Side-chain swaps in an antibody Fv against a DUF4926 protein

The target is a DUF4926 domain-containing protein from Verrucomicrobiota: MIEDLACVRLKRSIAPYPIPVGTTGAVVMVYDADPPGYEVEFFDNEGQTIQDPQTRQFTFTLMEEDLEVIP

We start from this Fv, numbered sequentially along each chain: VH: QVQLVESGPALVKPTQTLTLTCSFSGFSLSFAQLGVSWIRQPPGKALEWLALIFGNDVKAYSSSLKTRLTISKDTSKSQVVLTMTNMDPVDTATYYCARSLLLRYLRTLAMKLWGRGTLVTVSS VL: QPVLTQPPSASGTPGQRVTISCSGSSSNVMSNGVSWYQQVPGTAPKLLIYGNDKRASGVPDRFSGSKSATSASLAISGLQSEDEADYYCAALEDISTAILVFGGGTKLTVL

Structure prediction before any mutation:
Amino acid sequence: MIEDLACVRLKRSIAPYPIPVGTTGAVVMVYDADPPGYEVEFFDNEGQTIQDPQTRQFTFTLMEEDLEVIP
Amino acid sequence: QVQLVESGPALVKPTQTLTLTCSFSGFSLSFAQLGVSWIRQPPGKALEWLALIFGNDVKAYSSSLKTRLTISKDTSKSQVVLTMTNMDPVDTATYYCARSLLLRYLRTLAMKLWGRGTLVTVSS
Amino acid sequence: QPVLTQPPSASGTPGQRVTISCSGSSSNVMSNGVSWYQQVPGTAPKLLIYGNDKRASGVPDRFSGSKSATSASLAISGLQSEDEADYYCAALEDISTAILVFGGGTKLTVL
């Protein structure tokens, strides 16, 4: 289980999310579900939050297996 | 096991320079949005944020205290160091370090993990 | 002139709902996210709420945050004796420089 405010990296491409594999981010919500879901804010190479141009969302719902925790 | 531990406690005389070390483990300062802050709290008084250093060595200082403060890090030792010059009895406080994450979309600096604090007493 | 102003005290009885306000005076509190910290005497502060309304993991759902045009608010429903603590709001004064400020704190007494 990943805690909120953990630093993470995307391990695999998740369509339709416009987030490259290896992109770093932070968990900003943990859904109380089984298995848990995670909202993640991702950062581009300039350190700015990535927005999905289609949905306009700034956070992305992911599962634990999609994420690598950066200690 | 993420942990932060402040050096001390310390007893300093007025006009002396305080140096505090935050030793951390279980994480590294590996990207620009992650940093370590220093916060102090005089006995019976409010929290006061002092300074922050990010993993890319970008620094921020309290506007009122910036001429007295220097923050730095030693990545090889997993340490962050705060120096505060010209100490005065009003600077007597518990000093904390805290892991700090800048969330630009939420426009928030979040400090979830704190050290236990260290008492600094300034007395002649 | 403090950047963030809180009432110095608040009180309630077990089971009641209590709110604690946080007002910006020189910066628009609406432009930056507000965080809330709980501090039990003798311990380090604990993050409760960040980004106005996001509850930190492990924080009971009876704690909630909100923000209006003029202030931020921490609400505690179903008040319990262990909620007796000091509560601080915090916000970035300027996101470009990453300078953080705390409110003056609110001492909550559970009667």
């Amino acid at each position: 289980m990943i805690e909120d405010l953990a630093c993470v990296r995307l391990k695999r491409s998740i369509a339709p999310y416009p987030i490259p594999v290896g992109t770093t981010g932070a968990v900003v919500m943990v859904y109380d579900a089984d298995p848990p879901g995670y909202e993640v804010e991702f950062f581009d190479n300039e350190g700015q939050t990535i927005q999905d141009p289609q949905t306009r969302q700034f956070t992305f719902t992911l599962m634990e297996e999609d994420l690598e925790v950066i200690p | 096991q993420v942990q932060l531990v402040e050096s001390g406690p310390a007893l300093v005389k007025p006009t002396q320079t305080l140096t505090l070390t935050c030793s951390f483990s279980g994480f590294s300062l590996s990207f620009a949005q992650l940093g370590v802050s220093w916060i102090r709290q005089p006995p019976g008084k409010a929290l006061e944020w002092l300074a922050l250093i990010f993993g890319n060595d970008v620094k921020a200082y309290s506007s009122s205290l910036k001429t007295r403060l220097t923050i730095s890090k030693d990545t090889s030792k997993s340490q962050v160091v705060l120096t505060m010059t010209n100490m005065d009895p009003v600077d007597t406080a518990t000093y904390y370090c805290a892991r700090s994450l800048l969330l630009r979309y939420l426009r928030t600096l979040a400090m979830k993990l704190w050290g236990r604090g260290t008492l600094v007493t300034v007395s002649s | 002139q403090p950047v963030l102003t809180q009432p110095p005290s608040a009180s309630g009885t077990p089971g009641q709902r209590v709110t604690i306000s946080c007002s910006g005076s020189s910066s628009n509190v609406m432009s930056n996210g507000v965080s809330w910290y709980q501090q039990v005497p003798g311990t380090a502060p604990k993050l409760l709420i960040y980004g106005n309304d996001k509850r930190a993991s492990g924080v009971p759902d009876r704690f909630s945050g909100s923000k209006s045009a003029t202030s931020a608010s921490l609400a505690i429903s179903g008040l319990q004796s262990e909620d007796e603590a000091d509560y601080y709001c915090a916000a970035l004064e300027d996101i470009s420089t990453a300078i953080l400020v705390f409110g003056g704190g609110t001492k909550l007494t559970v009667l």

Every structure here is modeled, so every effect on binding is a prediction rather than a measurement.

1. Our first mutant swaps VH Ser28 to Gly, VH Gln33 to Pro and VH Leu103 to His. On the target, the serine hydrogen-bonds to Pro71, the glutamine meets Phe43 and Gly47, and the leucine rests against Val28 and Glu41. Under these swaps, predicted affinity goes down sharply. No reliable pose emerges, so we cannot single out a cause.

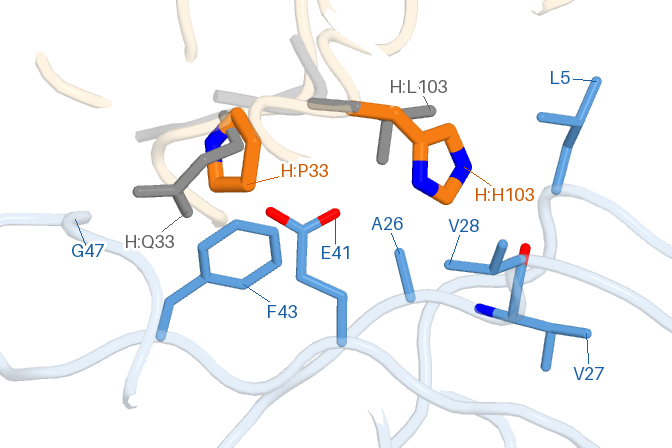
VH Leu103 to His and Gln33 to Pro near target Val28, Glu41 and Phe43, with old side chains gray, new ones orange and target residues blue. Each close-up shows one of several predicted models, with close polar atoms joined by dashes; the text goes by what most predictions agree on, which may be fewer bonds.

2. In CDR-H3, we swap VH Tyr105 to Val, Leu106 to His and Lys112 to Tyr. The originals contact, respectively, target Thr49 and Phe58, Val28, and the acidic Glu3 and Asp4. For this mutant, computed affinity declines. Its placement is uncertain, but losing an aromatic contact and two salt bridges is plausibly costly.

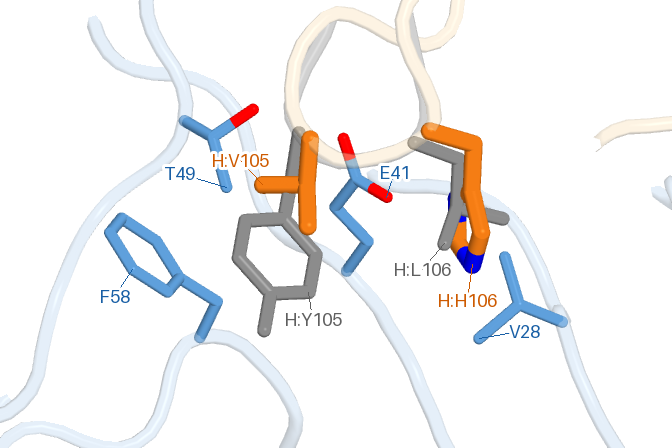
VH Tyr105 to Val and Leu106 to His beside target Val28, Thr49 and Phe58.

3. Next come VH Ser30 to Gly, Leu103 to Val and Ala110 to Phe. The serine grazes target Ile70, the leucine covers Val28 and Glu41, and the alanine lies against Leu5. These swaps likely make the Fv a looser binder than the working design, still our starting sequence. We have no dependable pose, though phenylalanine may be too big for the alanine's space.

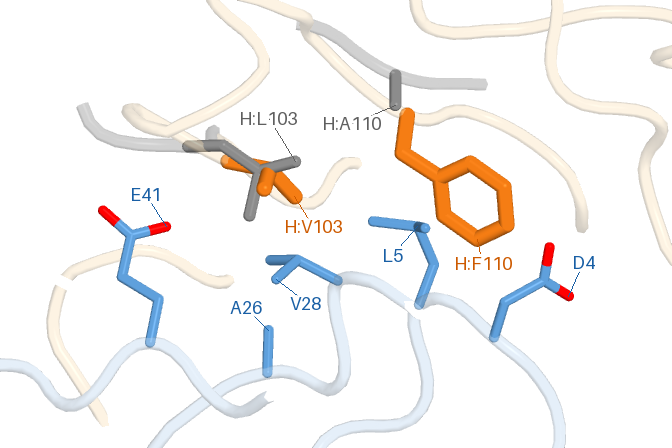
VH Leu103 to Val and Ala110 to Phe with target Leu5, Val28 and Glu41.

4. Now take VH Tyr105 to Leu and, in the framework, VL Tyr50 to Asn. The first tyrosine lies on target Thr49 and Phe58; the second touches Leu5 and hydrogen-bonds to Asp4 and the Val28 backbone. Under this pair, expected affinity goes down. The geometry is unresolved, but smaller side chains may cover these surfaces poorly.

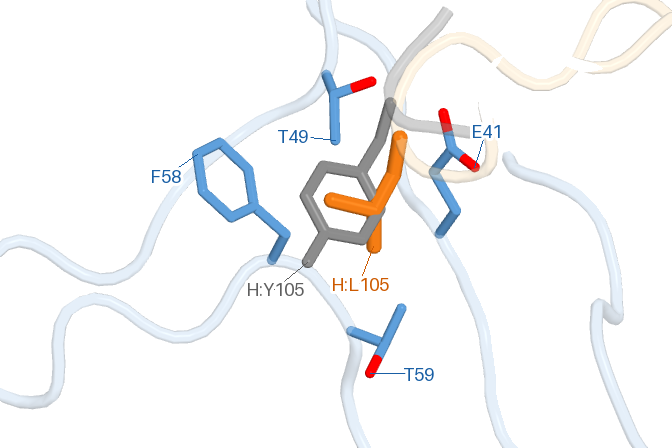
VH Tyr105 to Leu among target Glu41, Thr49, Phe58 and Thr59.

5. This mutant combines VH Gln33 to Asp with VL Tyr50 to Leu and VL Ala56 to Asn. The glutamine contacts target Phe43 and Gly47, while the tyrosine bonds to target Asp4, which the alanine only brushes. For this combination, predicted affinity declines steeply. Without a trustworthy pose, we can only suspect the missing hydroxyl or the extra negative charge facing an acidic target.

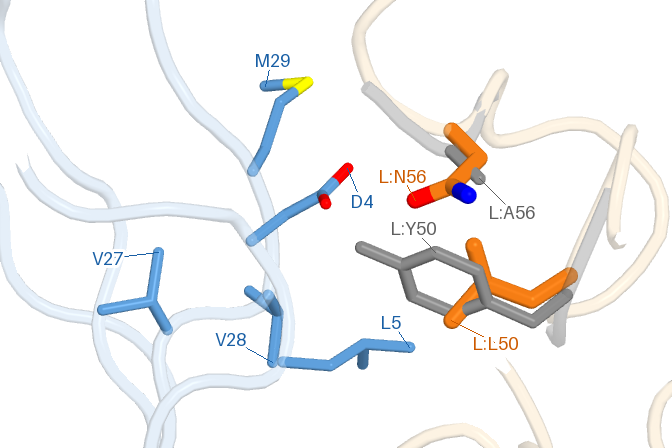
VL Tyr50 to Leu and Ala56 to Asn near target Asp4, Leu5 and Val28.

6. Here we swap VH Gly26 to Lys, Phe27 to Tyr and Leu102 to Phe. The first two originals skim target Pro71, and the third skims Phe43. The swaps are predicted to make a looser binder than the working design. No clear pose results, and those faint contacts do not explain the loss.

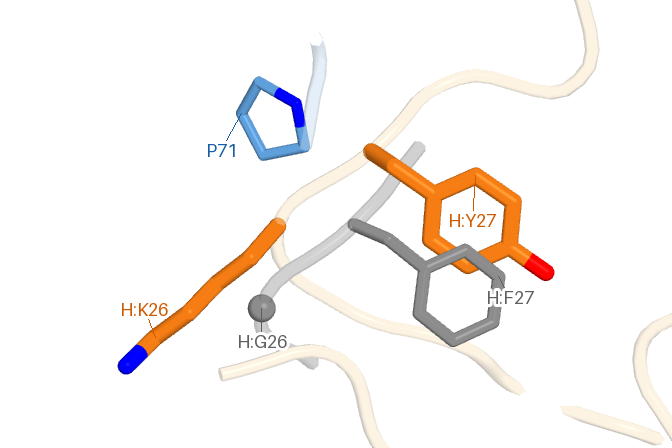
VH Phe27 to Tyr and Gly26 to Lys beside target Pro71.

7. In CDR-L2, we try VL Lys54 to Arg and Ser57 to Arg. The lysine leans on target Met29, and the serine hydrogen-bonds to Asp4. Under these swaps, modeled affinity goes up, and this becomes the working design. VL Arg54 forms a salt bridge with target Glu39 and a hydrogen bond to the Val28 backbone. VL Arg57 pairs with target Glu3 and lies along Met1 and Val30. Arginine's reach toward acidic groups probably helps, though neither swap is tested alone.

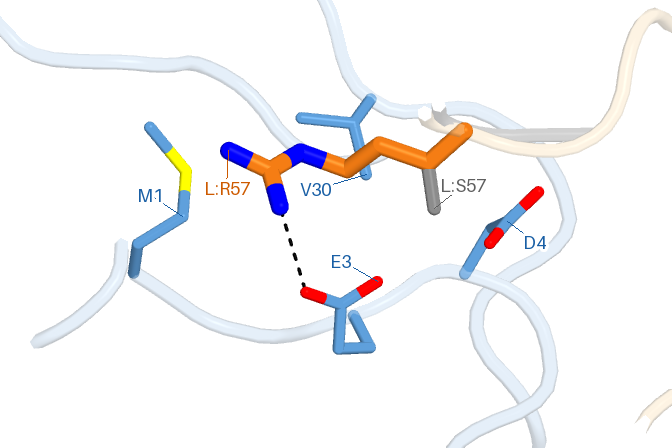
VL Ser57 to Arg with target Met1, Glu3, Asp4 and Val30.

8. Next are VH Ala32 to Pro and Gln33 to Phe in CDR-H1, plus VL Ser96 to Val in CDR-L3. Only the glutamine has steady contacts, with target Phe43 and Gly47. For this mutant, predicted affinity improves, and all three swaps carry forward. VH Pro32 settles against target Glu46 and Gly47, VH Phe33 covers target Thr24 and Phe43, and VL Val96 makes no lasting contact. The added packing seems to outweigh the glutamine's lost hydrogen bond.

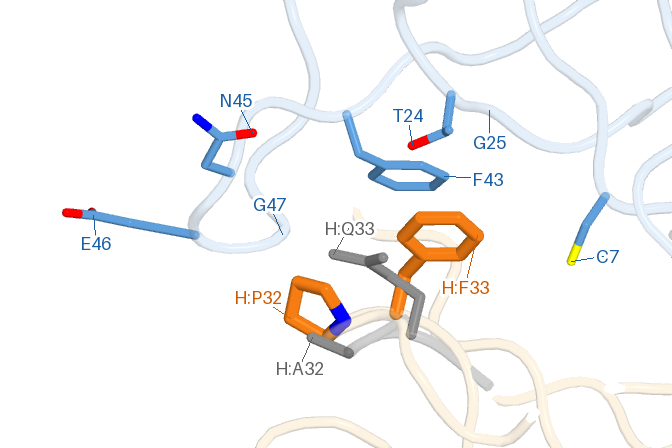
VH Gln33 to Phe and Ala32 to Pro near target Thr24, Phe43, Glu46 and Gly47.

9. We now swap VH Phe54 to Leu, VH Arg107 to Gly and VL Arg57 back to Ser. Neither VH residue, in CDR-H2 and CDR-H3 respectively, steadily touches the target; the VL arginine now contacts target Met1, Asp4, Val30 and Asp32. Together the swaps likely make a tighter binder, which becomes the working design. VL Ser57 hydrogen-bonds to target Glu3 and Asp4, and VH Phe31 regains target Cys7, while VH Ser28 and Arg99 lose hydrogen bonds. These mixed changes leave the cause open, but arginine at VL 57 appears dispensable.

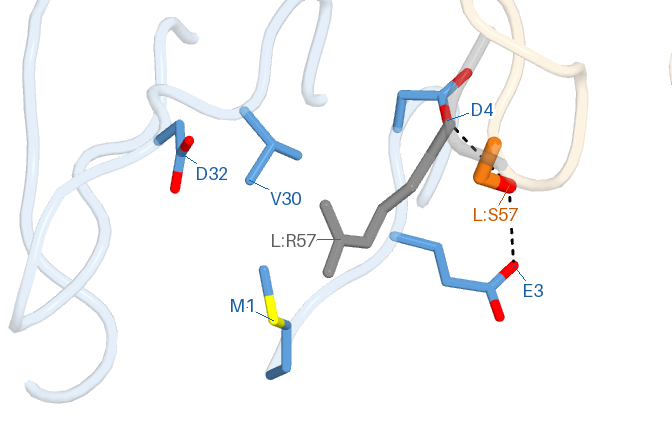
VL Arg57 to Ser among target Met1, Glu3, Asp4, Val30 and Asp32.

10. Consider VH Pro32 to Phe, Tyr105 to Phe and Lys112 to Glu. The proline sits on target Glu46 and Gly47, the tyrosine on Glu41, Thr49, Phe58 and Thr59, and the lysine pairs with Glu3 and Asp4. Under these swaps, computed affinity goes far down. VH Phe105 keeps the tyrosine's contacts and VH Phe32 shifts to target Asn45 and Glu46, but VH Glu112 loses both salt bridges. An acid facing two acids is the likeliest problem.

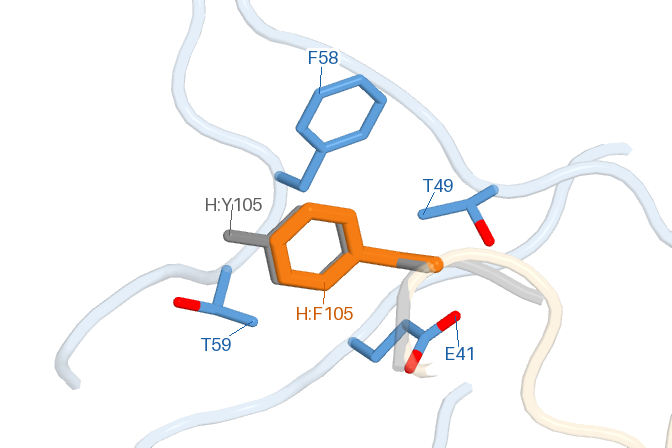
VH Tyr105 to Phe with target Glu41, Thr49, Phe58 and Thr59.

11. Back in CDR-H1, we swap VH Pro32 to Gln and Leu34 to Glu. The proline contacts target Glu46 and Gly47, and the leucine just reaches Cys7. For this pair, expected affinity declines greatly. VH Gln32 makes only glancing contact, VH Glu34 presses on target Cys7, and the neighboring VH phenylalanines change partners. Losing proline's rigidity, or putting charge beside a nonpolar residue, may unsettle the loop.

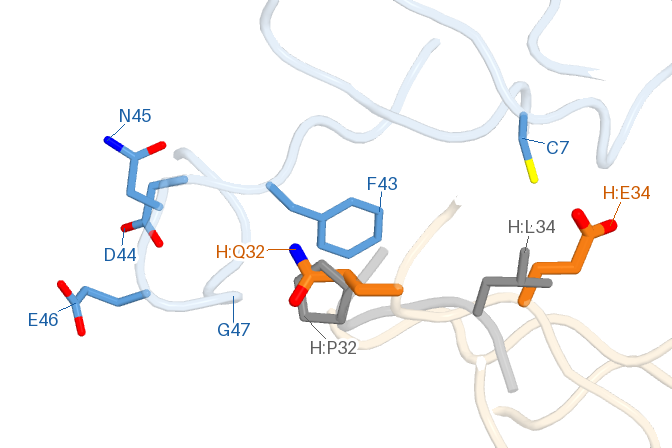
VH Pro32 to Gln and Leu34 to Glu near target Cys7, Glu46 and Gly47.

12. This mutant carries VH Phe31 to His and Asn56 to Ser. The phenylalanine nestles among target Cys7, Thr24 and Ile70, while the CDR-H2 asparagine grazes target Glu46. These swaps likely make a much looser binder than the working design. VH His31 keeps only target Ile70, and VH Ser56 has no steady partner. A smaller, more polar ring probably suits this largely nonpolar patch poorly.

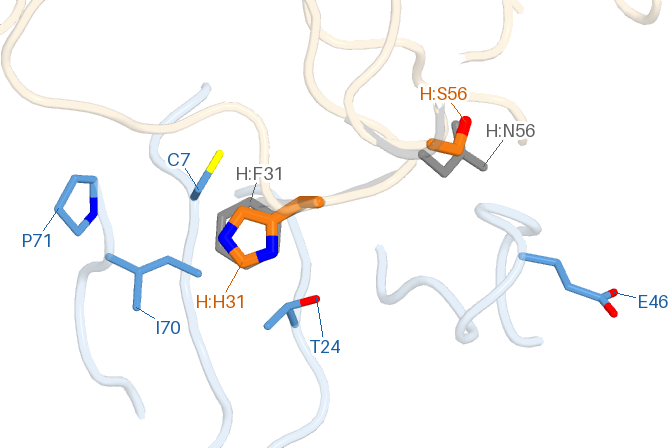
VH Phe31 to His and Asn56 to Ser with target Cys7, Thr24, Glu46 and Ile70.

13. Now come VH Leu103 to Phe, VH Arg104 to Lys and VL Arg54 to Pro. On the target, the leucine touches Val28, the VH arginine Glu41, Gly47 and Gln48, and the VL arginine Val28, Met29 and Glu39. Under these swaps, predicted affinity goes down steeply. The phenylalanine gains contacts, but the lysine keeps only its backbone bond to target Glu41, and the proline only touches Met29. VL Tyr50 also loses its bond to target Asp4. The polar losses apparently outweigh the extra packing.

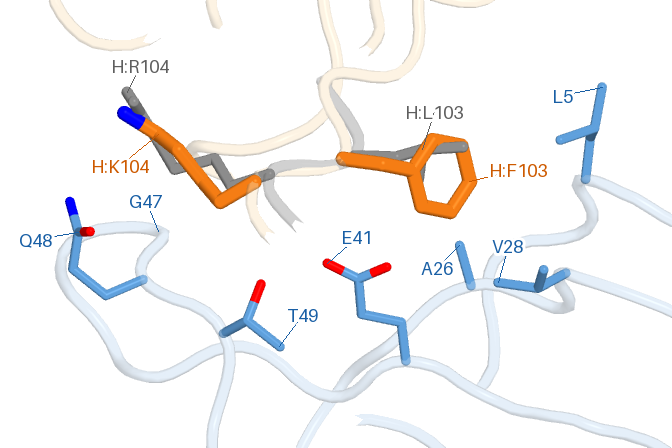
VH Leu103 to Phe and Arg104 to Lys near target Val28, Glu41, Gly47 and Gln48.

14. We swap VH Leu103 to Met, VH Tyr105 to Arg and VL Tyr50 to Phe. The leucine rests on target Val28, the VH tyrosine covers the patch around target Phe58, and the VL tyrosine hydrogen-bonds to target Asp4 and Val28. For this mutant, modeled affinity declines sharply. The pose is unreliable, so the lost ring and lost hydroxyl remain only suspects.

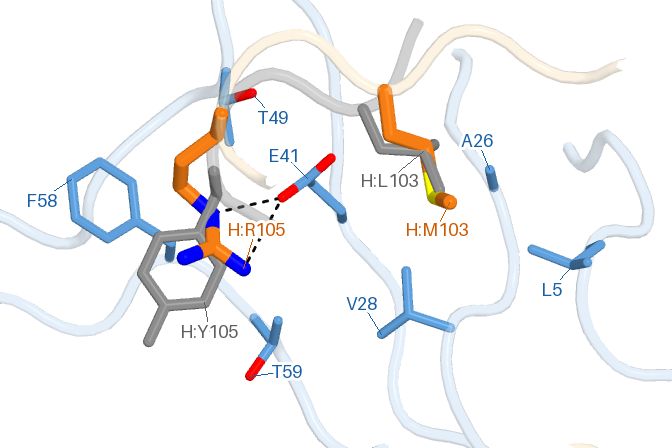
VH Tyr105 to Arg and Leu103 to Met beside target Val28, Glu41, Thr49 and Phe58.

15. Take VH Phe33 to Val, Leu101 to Val and Arg104 to Gln. The phenylalanine spans target Thr24, Gly25 and Phe43, the leucine meets Leu5, and the arginine bonds to Glu41 and Gly47. These swaps likely make a far looser binder than the working design. VH Val33 touches target Phe43 and Gly47, VH Val101 hardly reaches target Leu5, and VH Gln104 bonds only to target Gln48. The shorter side chains probably leave the interface underfilled.

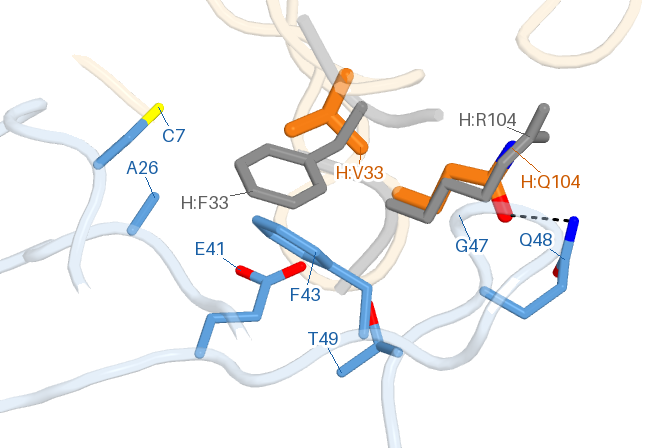
VH Arg104 to Gln and Phe33 to Val with target Glu41, Phe43, Gly47 and Gln48.

The best design is mutant 9, with a confidently modeled interface and predicted binding far better than at the start. It carries VH Pro32, Phe33, Leu54 and Gly107, with VL Arg54 and Val96: VH: QVQLVESGPALVKPTQTLTLTCSFSGFSLSFPFLGVSWIRQPPGKALEWLALILGNDVKAYSSSLKTRLTISKDTSKSQVVLTMTNMDPVDTATYYCARSLLLRYLGTLAMKLWGRGTLVTVSS VL: QPVLTQPPSASGTPGQRVTISCSGSSSNVMSNGVSWYQQVPGTAPKLLIYGNDRRASGVPDRFSGSKSATSASLAISGLQSEDEADYYCAALEDIVTAILVFGGGTKLTVL

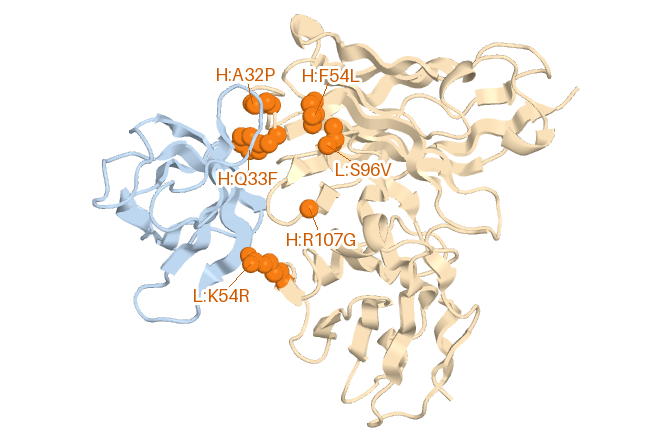
The whole final complex, with the target pale blue, the binder pale orange and side chains that differ from the start as orange spheres.

So what does this target want? Because the swaps come in groups, each preference is an inference. The predictions favor nonpolar rings in CDR-H1: VH Phe31 on target Cys7, Thr24 and Ile70, VH Pro32 on target Glu46 and Gly47, and VH Phe33 on target Phe43. In CDR-H3, they favor VH Leu101 and a small VH Ala110 against target Leu5, VH Leu103 and Leu106 against target Val28, and an aromatic ring at VH 105 beside target Phe58.

Around that packing, they favor matched polar partners: VH Lys112 and VL Ser57 for target Glu3 and Asp4, VL Tyr50 for target Asp4 and the Val28 backbone, VL Arg54 for target Glu39, and VH Arg104 for the target's Gly47 backbone. They disfavor acids at VH 33, 34 or 112, shrinking the aromatic contacts, and trading salt bridges or hydrogen bonds for bulk.